The target is a polyketide cyclase / dehydrase and lipid transport protein from Planctomycetia.

Target sequence: MTGPAKVLGVLLGGTVAGVVQAAPPASTSDDPGAPTPAMPAAMPAALPNTAGAVRVNLADVVHADYRDAVMKVVQKPTVSTRASAPDVICTVSMYEWLFDHPDRVAAAWHRMKVPAVPISDAGNGLFAWTDEHGSEVVWRTVGTFQDGRVWYATGKVKPGAAAPAVPVKAVAILTHPRKATKDGVASFSTSVQVFLVSDSKAATLALRLIGPAAPRVAEQGAEQFLEFFNGIADYVQKNPTKADALLAPAKK

Starting nanobody, numbered sequentially along the chain: QVQLVESGGGMVQPGGSLRLSCAASGFIFRFWYMSWVRRAPGKGPEWVSTINSRGSSTSYADSVKGRFTISRDNAKNTLYLQMNSLKPEDTALYYCTAASALGPYYGLSSIEYWGQGTQVTVSS

Co-folded model of the target and the binder:
Amino acid sequence: MTGPAKVLGVLLGGTVAGVVQAAPPASTSDDPGAPTPAMPAAMPAALPNTAGAVRVNLADVVHADYRDAVMKVVQKPTVSTRASAPDVICTVSMYEWLFDHPDRVAAAWHRMKVPAVPISDAGNGLFAWTDEHGSEVVWRTVGTFQDGRVWYATGKVKPGAAAPAVPVKAVAILTHPRKATKDGVASFSTSVQVFLVSDSKAATLALRLIGPAAPRVAEQGAEQFLEFFNGIADYVQKNPTKADALLAPAKK
Amino acid sequence: QVQLVESGGGMVQPGGSLRLSCAASGFIFRFWYMSWVRRAPGKGPEWVSTINSRGSSTSYADSVKGRFTISRDNAKNTLYLQMNSLKPEDTALYYCTAASALGPYYGLSSIEYWGQGTQVTVSS
């Protein structure tokens, strides 16, 4: 039995889908038990760079055409979250290639029979994600720096087929400092910070429906976003002879 | 041909312990969130515990916190539930379940695969 929102929001750590997703499913005895993290207040105007070789400021690394849009999202998000993944071992070239080819990563998950949302290459560095409810999100890299990048996404999310579409904008800041590089293989400590804005009455209703679960849903989505890339990175590193077939282009 | 096969159930007195196991096959185990769900006599299914695909994050229902421990061995494709300080209220059929690690978990509706269950009976 496949849930309608399984793998939803994988590109943005699920935070776009998580904001508009329904409250935890009802059951006569269902109690998730996990404590709900407090919702953070408004984020600061700019984020400091990650520890490592390069100090970065978002205004310095984001392409000028996207700078104002990115800063608006980061400064006044509706929801923000952060996640880190366990270290992953991968070649440097493969790891960075995966972030540039999320459509290939999605196809790889499908070939391994793990449900994943289809991702298409919309050309000119733009990728598109859609779901069965009619959600549509497009996104691209709008800035790069040493061991990291900034993604900007826009679109609409539908929590169900009959529900109104919720317009969304999101920024994801990915960092993956490396250590112990030997023969092109490194250990990456990957984290993501995701900022999401929606100015609609539908977004307000979605937050009421999920209530105190909203921070947990956002964090889970960010963790799934990291797993989307890191699972493939780990698998191809451990199974190098399978990498070419696994990462081949999707058939039309 | 996904199979989830539970074992380790049985009868135990209140205060006793049991360890449940679930042997998984037919899918790449390490890419799935695993959960235990129980069904008490005359009641609907109740979520008990979840462990993420790498085993780095666990969660528990309030009714079992501090008494139950979920774990997994991805090399052996096996899920575990250590149950201590058992109470009569823990009497139920316990199911091993799987949901994709790439999707949000919405509780029972997100579960893709179910085992047949193993009976746990706590009585004096």

All structures and binding outcomes described here are predicted, and none has been measured.

## Mutant 1: positions 30 and 102

The first template is the starting nanobody, which the model cannot place reliably on the target. The mutant has serine in place of Arg30 in CDR1 and aspartate in place of Leu102 in CDR3. It comes out behind in the prediction and is set aside. Its placement is also uncertain, so no contacts explain the difference.

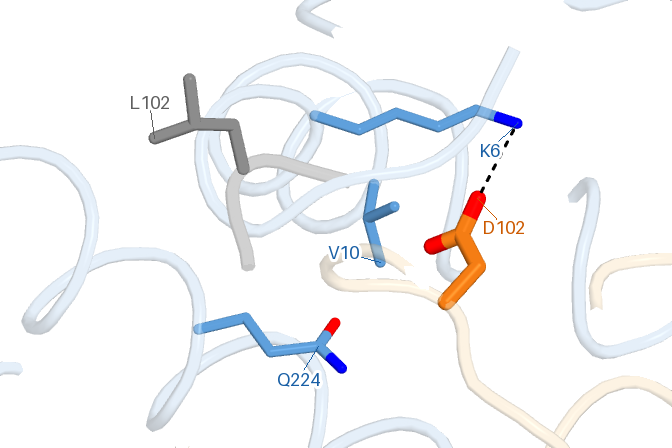
Aspartate in place of Leu102 near the target's Lys6, Val10 and Gln224, with the old binder overlaid on the new pose (old side chain gray, new orange, target residues blue). Each close-up shows one of several predicted models, with close polar atoms joined by dashes; the text counts only contacts that most of the models share.

## Mutant 2: position 54

CDR2 receives tryptophan in place of Arg54, which has no assignable contacts. The calculation strongly favors this mutant, and it becomes the template. The nanobody now has a defined pose, with Trp54 lying against the target's Ala85, Pro86, Glu223 and Glu227 and hydrogen bonding to Glu227. The indole probably suits this spot because it offers both a broad nonpolar face and an NH for the carboxylate.

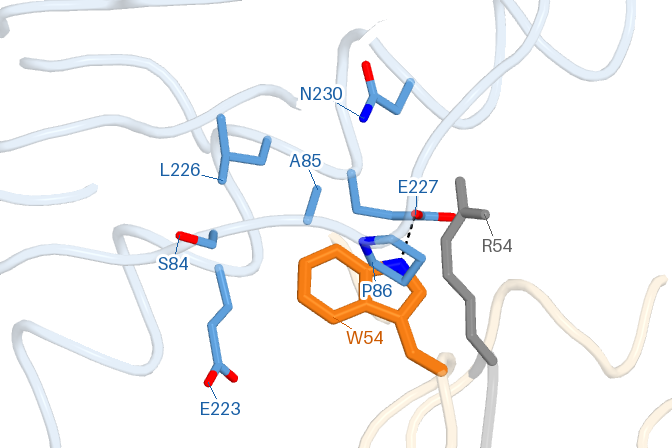
Tryptophan in place of Arg54, with the target's Ala85, Pro86, Glu223 and Glu227.

## Mutant 3: position 54

Phenylalanine in place of Trp54 changes the ring that meets the target's Ala85, Pro86, Glu223 and Glu227. By the model, the mutant is far less likely to bind, and tryptophan stays. No reliable pose remains. Aromatic character alone seems insufficient, perhaps because phenylalanine has a different shape and cannot donate the hydrogen bond.

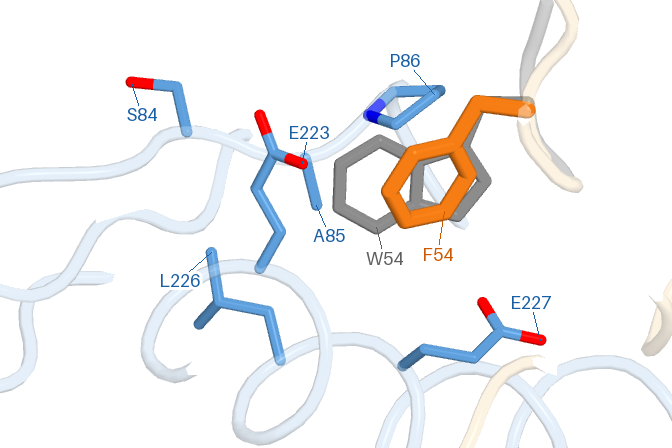
Phenylalanine in place of Trp54, with the target's Ala85, Pro86, Glu223 and Glu227.

## Mutant 4: positions 100 and 107

CDR3 takes tryptophan in place of Ser100 and threonine in place of Gly107. Ser100 rests against the target's Pro115 and hydrogen bonds to its backbone, while Gly107 grazes the target's Asp31. The pair comes out far behind in the prediction and is dropped. The pose becomes uncertain. Added bulk may crowd the loop, though neither mutation can be singled out.

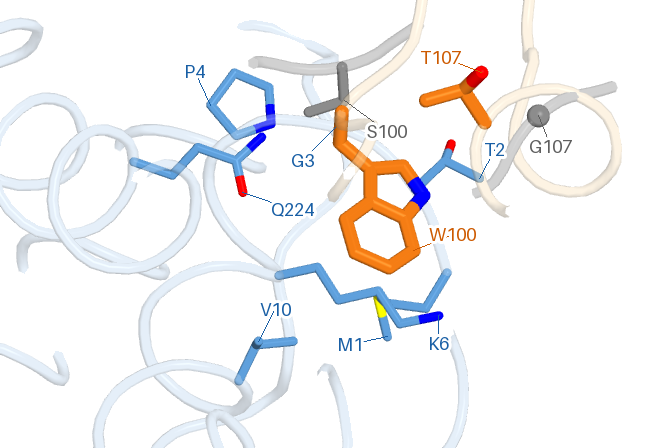
Tryptophan in place of Ser100 and threonine in place of Gly107, with target residues including Pro4, Lys6, Val10 and Gln224.

## Mutant 5: positions 59 and 110

This mutant has methionine in place of Ser59 in CDR2 and phenylalanine in place of Ser110 in CDR3. Ser59 only brushes the target's Pro35 and Pro37, and Ser110 has no lasting target contact. The mutant is favored by the calculation, and both mutations enter the template.

Neither new side chain holds a steady contact with the target. The pose shifts, however, bringing the nanobody's Ile28 against the target's Tyr235 and its Trp32 against the target's Val114. The benefit appears indirect and cannot be assigned to either mutation alone.

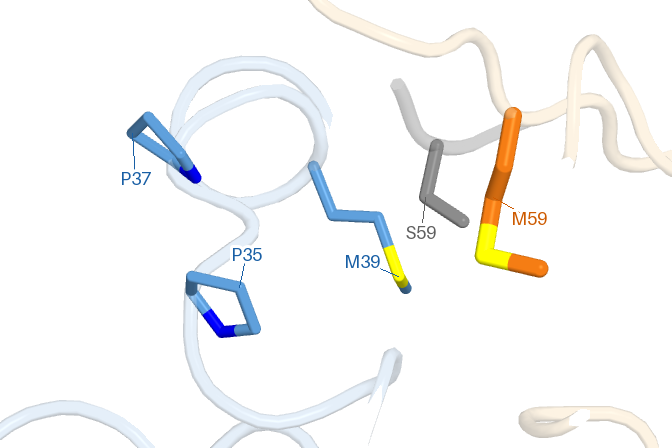
Methionine in place of Ser59, with the target's Pro35, Pro37 and Met39.

## Mutant 6: positions 32 and 33

CDR1 receives methionine in place of Trp32 and threonine in place of Tyr33. Trp32 covers the target's Val114 and Pro115, and Tyr33 just reaches the target's Gln224. The calculation strongly disfavors the pair, which is discarded. Neither replacement keeps a target contact, and in the altered pose the nanobody's Ile28 leaves the target's Tyr235. Lost nonpolar packing is a likely cause.

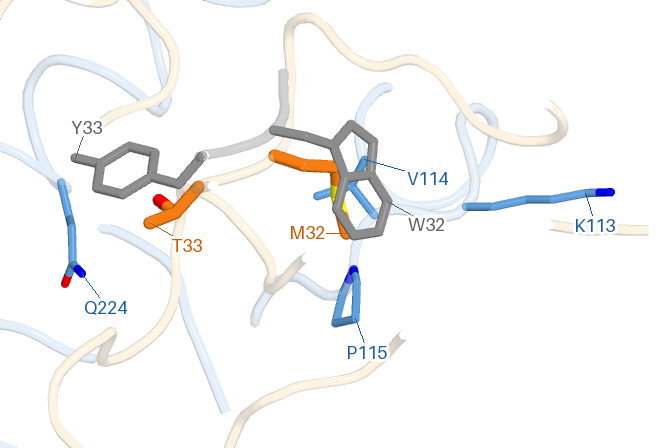
Methionine in place of Trp32 and threonine in place of Tyr33, with the target's Val114, Pro115 and Gln224.

## Mutant 7: positions 30 and 100

Glycine in place of Arg30 is combined with threonine in place of Ser100. Arg30 forms salt bridges with the target's Glu227 and Asp234, and Ser100 bonds to the target's backbone at Pro115. The mutant falls far behind in the prediction, leaving the template unchanged. It has no dependable pose. Removing the salt bridges is a plausible reason, but threonine's extra methyl group may also interfere.

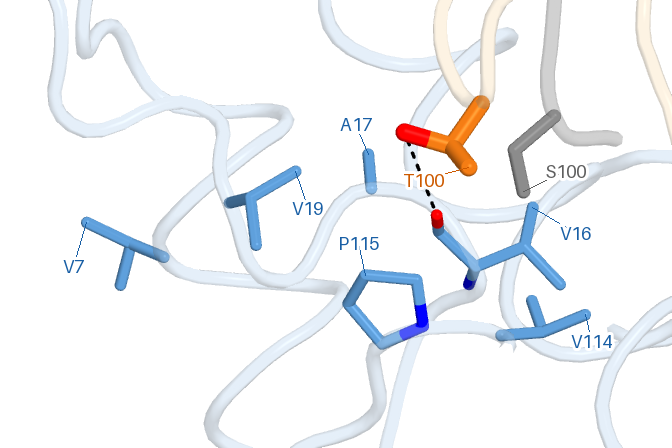
Threonine in place of Ser100, with target residues including Val114 and Pro115.

## Mutant 8: position 54

Arginine in place of Trp54 restores the starting residue where the template touches the target's Pro86 and hydrogen bonds to its Glu227. Binding is far less likely, by the model, and Trp54 is retained. The defined pose disappears even with Met59 and Phe110 present. A flexible, charged donor apparently cannot stand in for the rigid indole, despite the nearby acid.

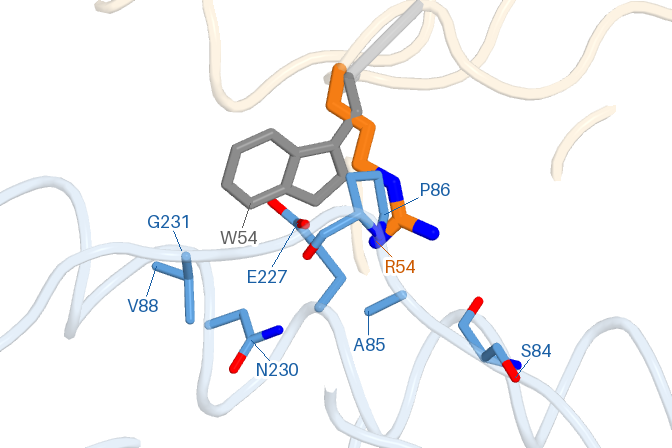
Arginine in place of Trp54, overlaid on the template's pose, with the target's Ala85, Pro86 and Glu227.

## Mutant 9: position 53

CDR2 takes valine in place of Ser53, which lightly touches the target's Glu227. The mutant is heavily disfavored by the calculation and is not kept. Val53 presses against that glutamate, and the nanobody moves: its Leu102 loses contact with the same residue, while its Pro104 meets the target's Thr15. A branched nonpolar group beside this carboxylate may disturb better interactions than it adds.

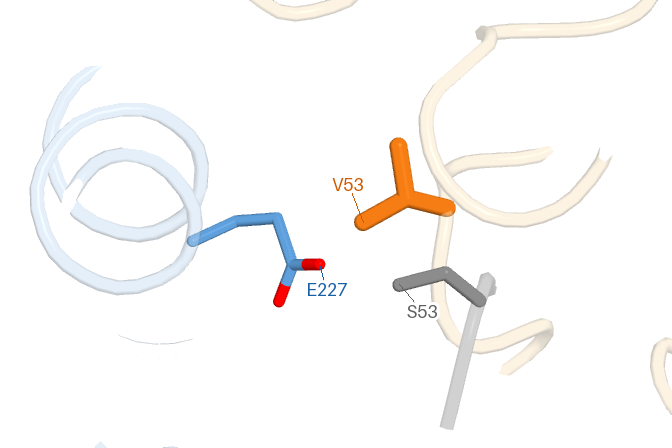
Valine in place of Ser53, with the target's Glu227.

## Mutant 10: position 30

Lysine in place of Arg30 keeps the positive charge that pairs with the target's Glu227 and Asp234. The mutant comes out behind in the prediction, so arginine remains. In a shifted pose, Lys30 bridges only to Asp234 and lies near the like charge of the target's Lys238. Arginine's broad guanidinium group seems better able to span both acids.

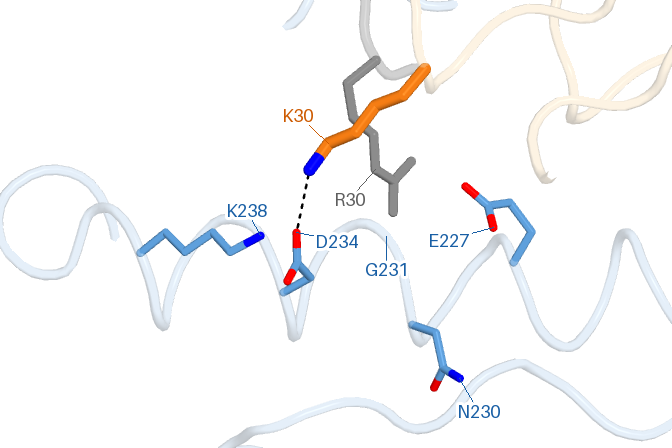
Lysine in place of Arg30, with the target's Glu227, Asp234 and Lys238.

## Mutant 11: positions 54 and 112

Glutamate in place of Trp54 accompanies leucine in place of Glu112 in CDR3. Trp54 engages the target's Pro86 and Glu227, whereas Glu112 has no steady partner on the target. The model rates the mutant far less likely to bind, and both mutations are dropped. No settled pose is found. Glu54 gives up the indole and may repel the target's Glu227, although Leu112 could also contribute.

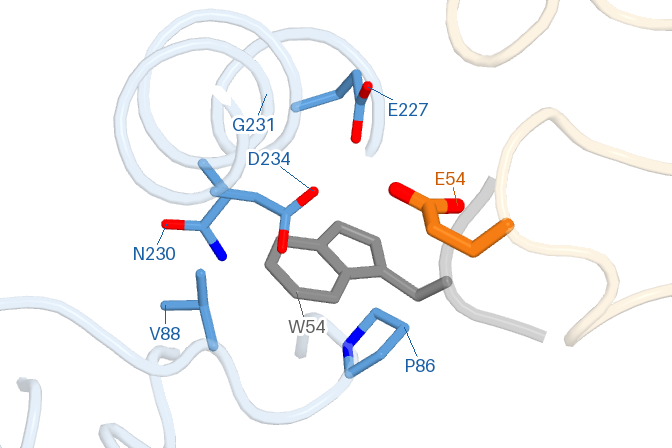
Glutamate in place of Trp54, with the target's Pro86, Glu227 and Asp234.

## Mutant 12: position 54

Valine in place of Trp54 puts a small aliphatic group where the indole meets the target's Pro86 and Glu227. The calculation disfavors it, and the template stands. Val54 still touches Pro86 but lacks the hydrogen bond, and a shift takes the nanobody's Trp32 off the target's Pro115. Retained packing may soften the loss; since phenylalanine retains no reliable pose, fit seems to matter more than size.

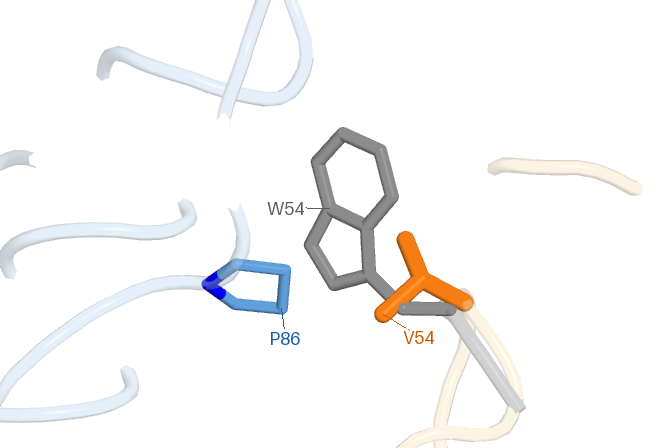
Valine in place of Trp54 beside the target's Pro86, with the old binder overlaid on the new pose.

## Mutant 13: position 106

CDR3 receives aspartate in place of Tyr106, which makes no persistent target contact. The prediction puts this mutant far behind, and it is set aside. The pose is no longer defined, a result that direct contacts do not explain. Tyrosine may support the loop's shape, or a negative charge may be unwelcome near an acidic site.

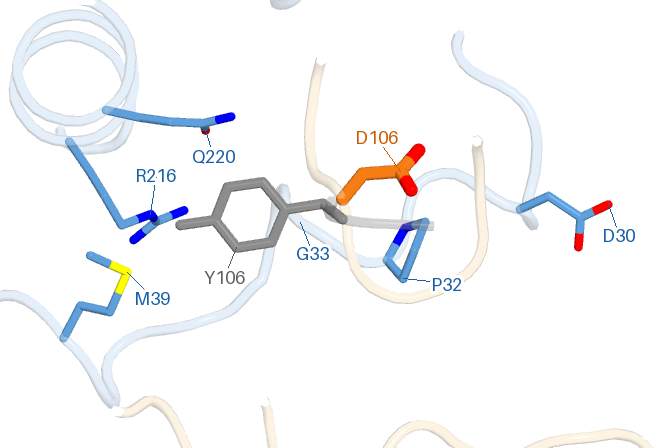
Aspartate in place of Tyr106, overlaid on the template's pose, with the target's Asp30, Arg216 and Gln220.

## Mutant 14: position 107

Isoleucine in place of Gly107 adds a side chain at a CDR3 position with no steady target contact. The mutant is less likely to bind, by the model, so glycine stays. Ile107 reaches the target's Ala22, but the pose moves and the nanobody's Leu102 parts from the target's Ala116. The loop may need glycine's small size or backbone freedom.

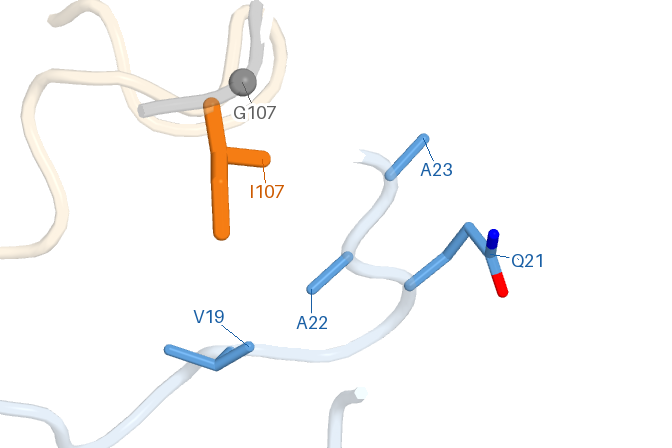
Isoleucine in place of Gly107 near the target's Gln21 and Ala22, with the old binder overlaid on the new pose.

## Mutant 15: position 57

CDR2 takes arginine in place of Ser57, which has no lasting target contact. The mutant comes out ahead in the prediction and becomes the template. In an adjusted pose, Arg57 forms salt bridges with the target's Glu219 and Glu223 and lies along its Gln220. Reaching two acids probably outweighs repulsion from the target's nearby Arg216.

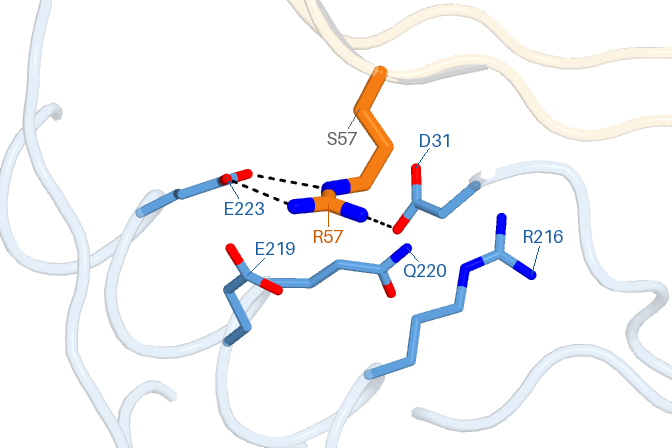
Arginine in place of Ser57 near the target's Arg216, Glu219, Gln220 and Glu223, with the old binder overlaid on the new pose.

## Mutant 16: position 59

Lysine in place of Met59 adds a charge at a CDR2 position that skims the target's Arg216 and Gln220. The calculation strongly disfavors the mutant, and methionine is kept. Lys59 grazes only Gln220, and the pose shifts so that the nanobody's Arg57 no longer lies near Arg216. A second positive charge may push this region away from the target's arginine.

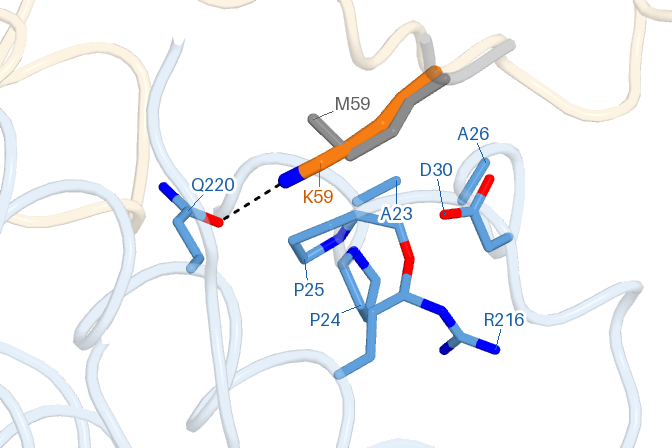
Lysine in place of Met59, with target residues including Asp30, Arg216 and Gln220.

## The final design and what the target wants

The best design of the series is mutant 15, far ahead of the start in the prediction and with a confidently modelled interface. It carries tryptophan in place of Arg54, arginine in place of Ser57, methionine in place of Ser59 and phenylalanine in place of Ser110.

Final sequence: QVQLVESGGGMVQPGGSLRLSCAASGFIFRFWYMSWVRRAPGKGPEWVSTINSWGSRTMYADSVKGRFTISRDNAKNTLYLQMNSLKPEDTALYYCTAASALGPYYGLSFIEYWGQGTQVTVSS

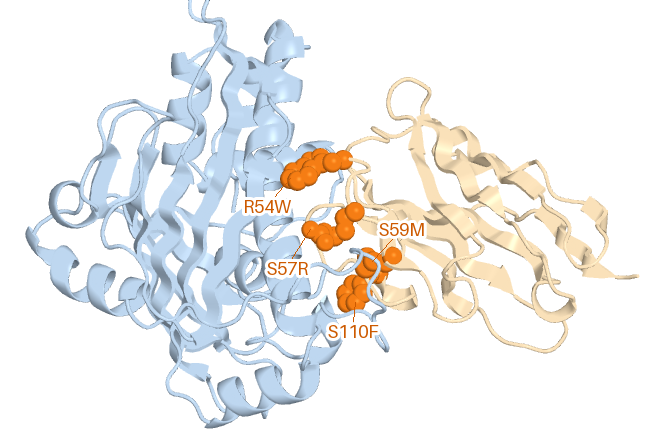
The whole final complex, with the target pale blue, the nanobody pale orange and the side chains that differ from the start as orange spheres.

The predictions favor a binder that meets the target's acidic helix with two arginines: Arg30 for the target's Glu227 and Asp234, and Arg57 for its Glu219 and Glu223. Between them, they prefer tryptophan at binder position 54 to every alternative tried, apparently for its combination of packing and hydrogen bonding.

The favored design also covers a nonpolar patch, with the nanobody's Ile28, Phe31, Trp32 and Leu102 spread over target residues including Trp109, Val114, Pro115, Phe228 and Tyr235. CDR3 adds hydrogen bonds from Ser100 to the target's Pro115 backbone, from the backbones of Ala101 and Gly103 to the target's Gln224, and from Tyr105 to the target's Gln220. None of these binder residues is mutated alone, so their individual importance is inferred.

The predictions disfavor valine at binder position 53, isoleucine at 107, lysine at 30 or 59 and aspartate at 106. They favor keeping Ser53 and Gly107 small, retaining Tyr106 despite its lack of steady target contact, and placing positive charge where it can pair with the target's acids.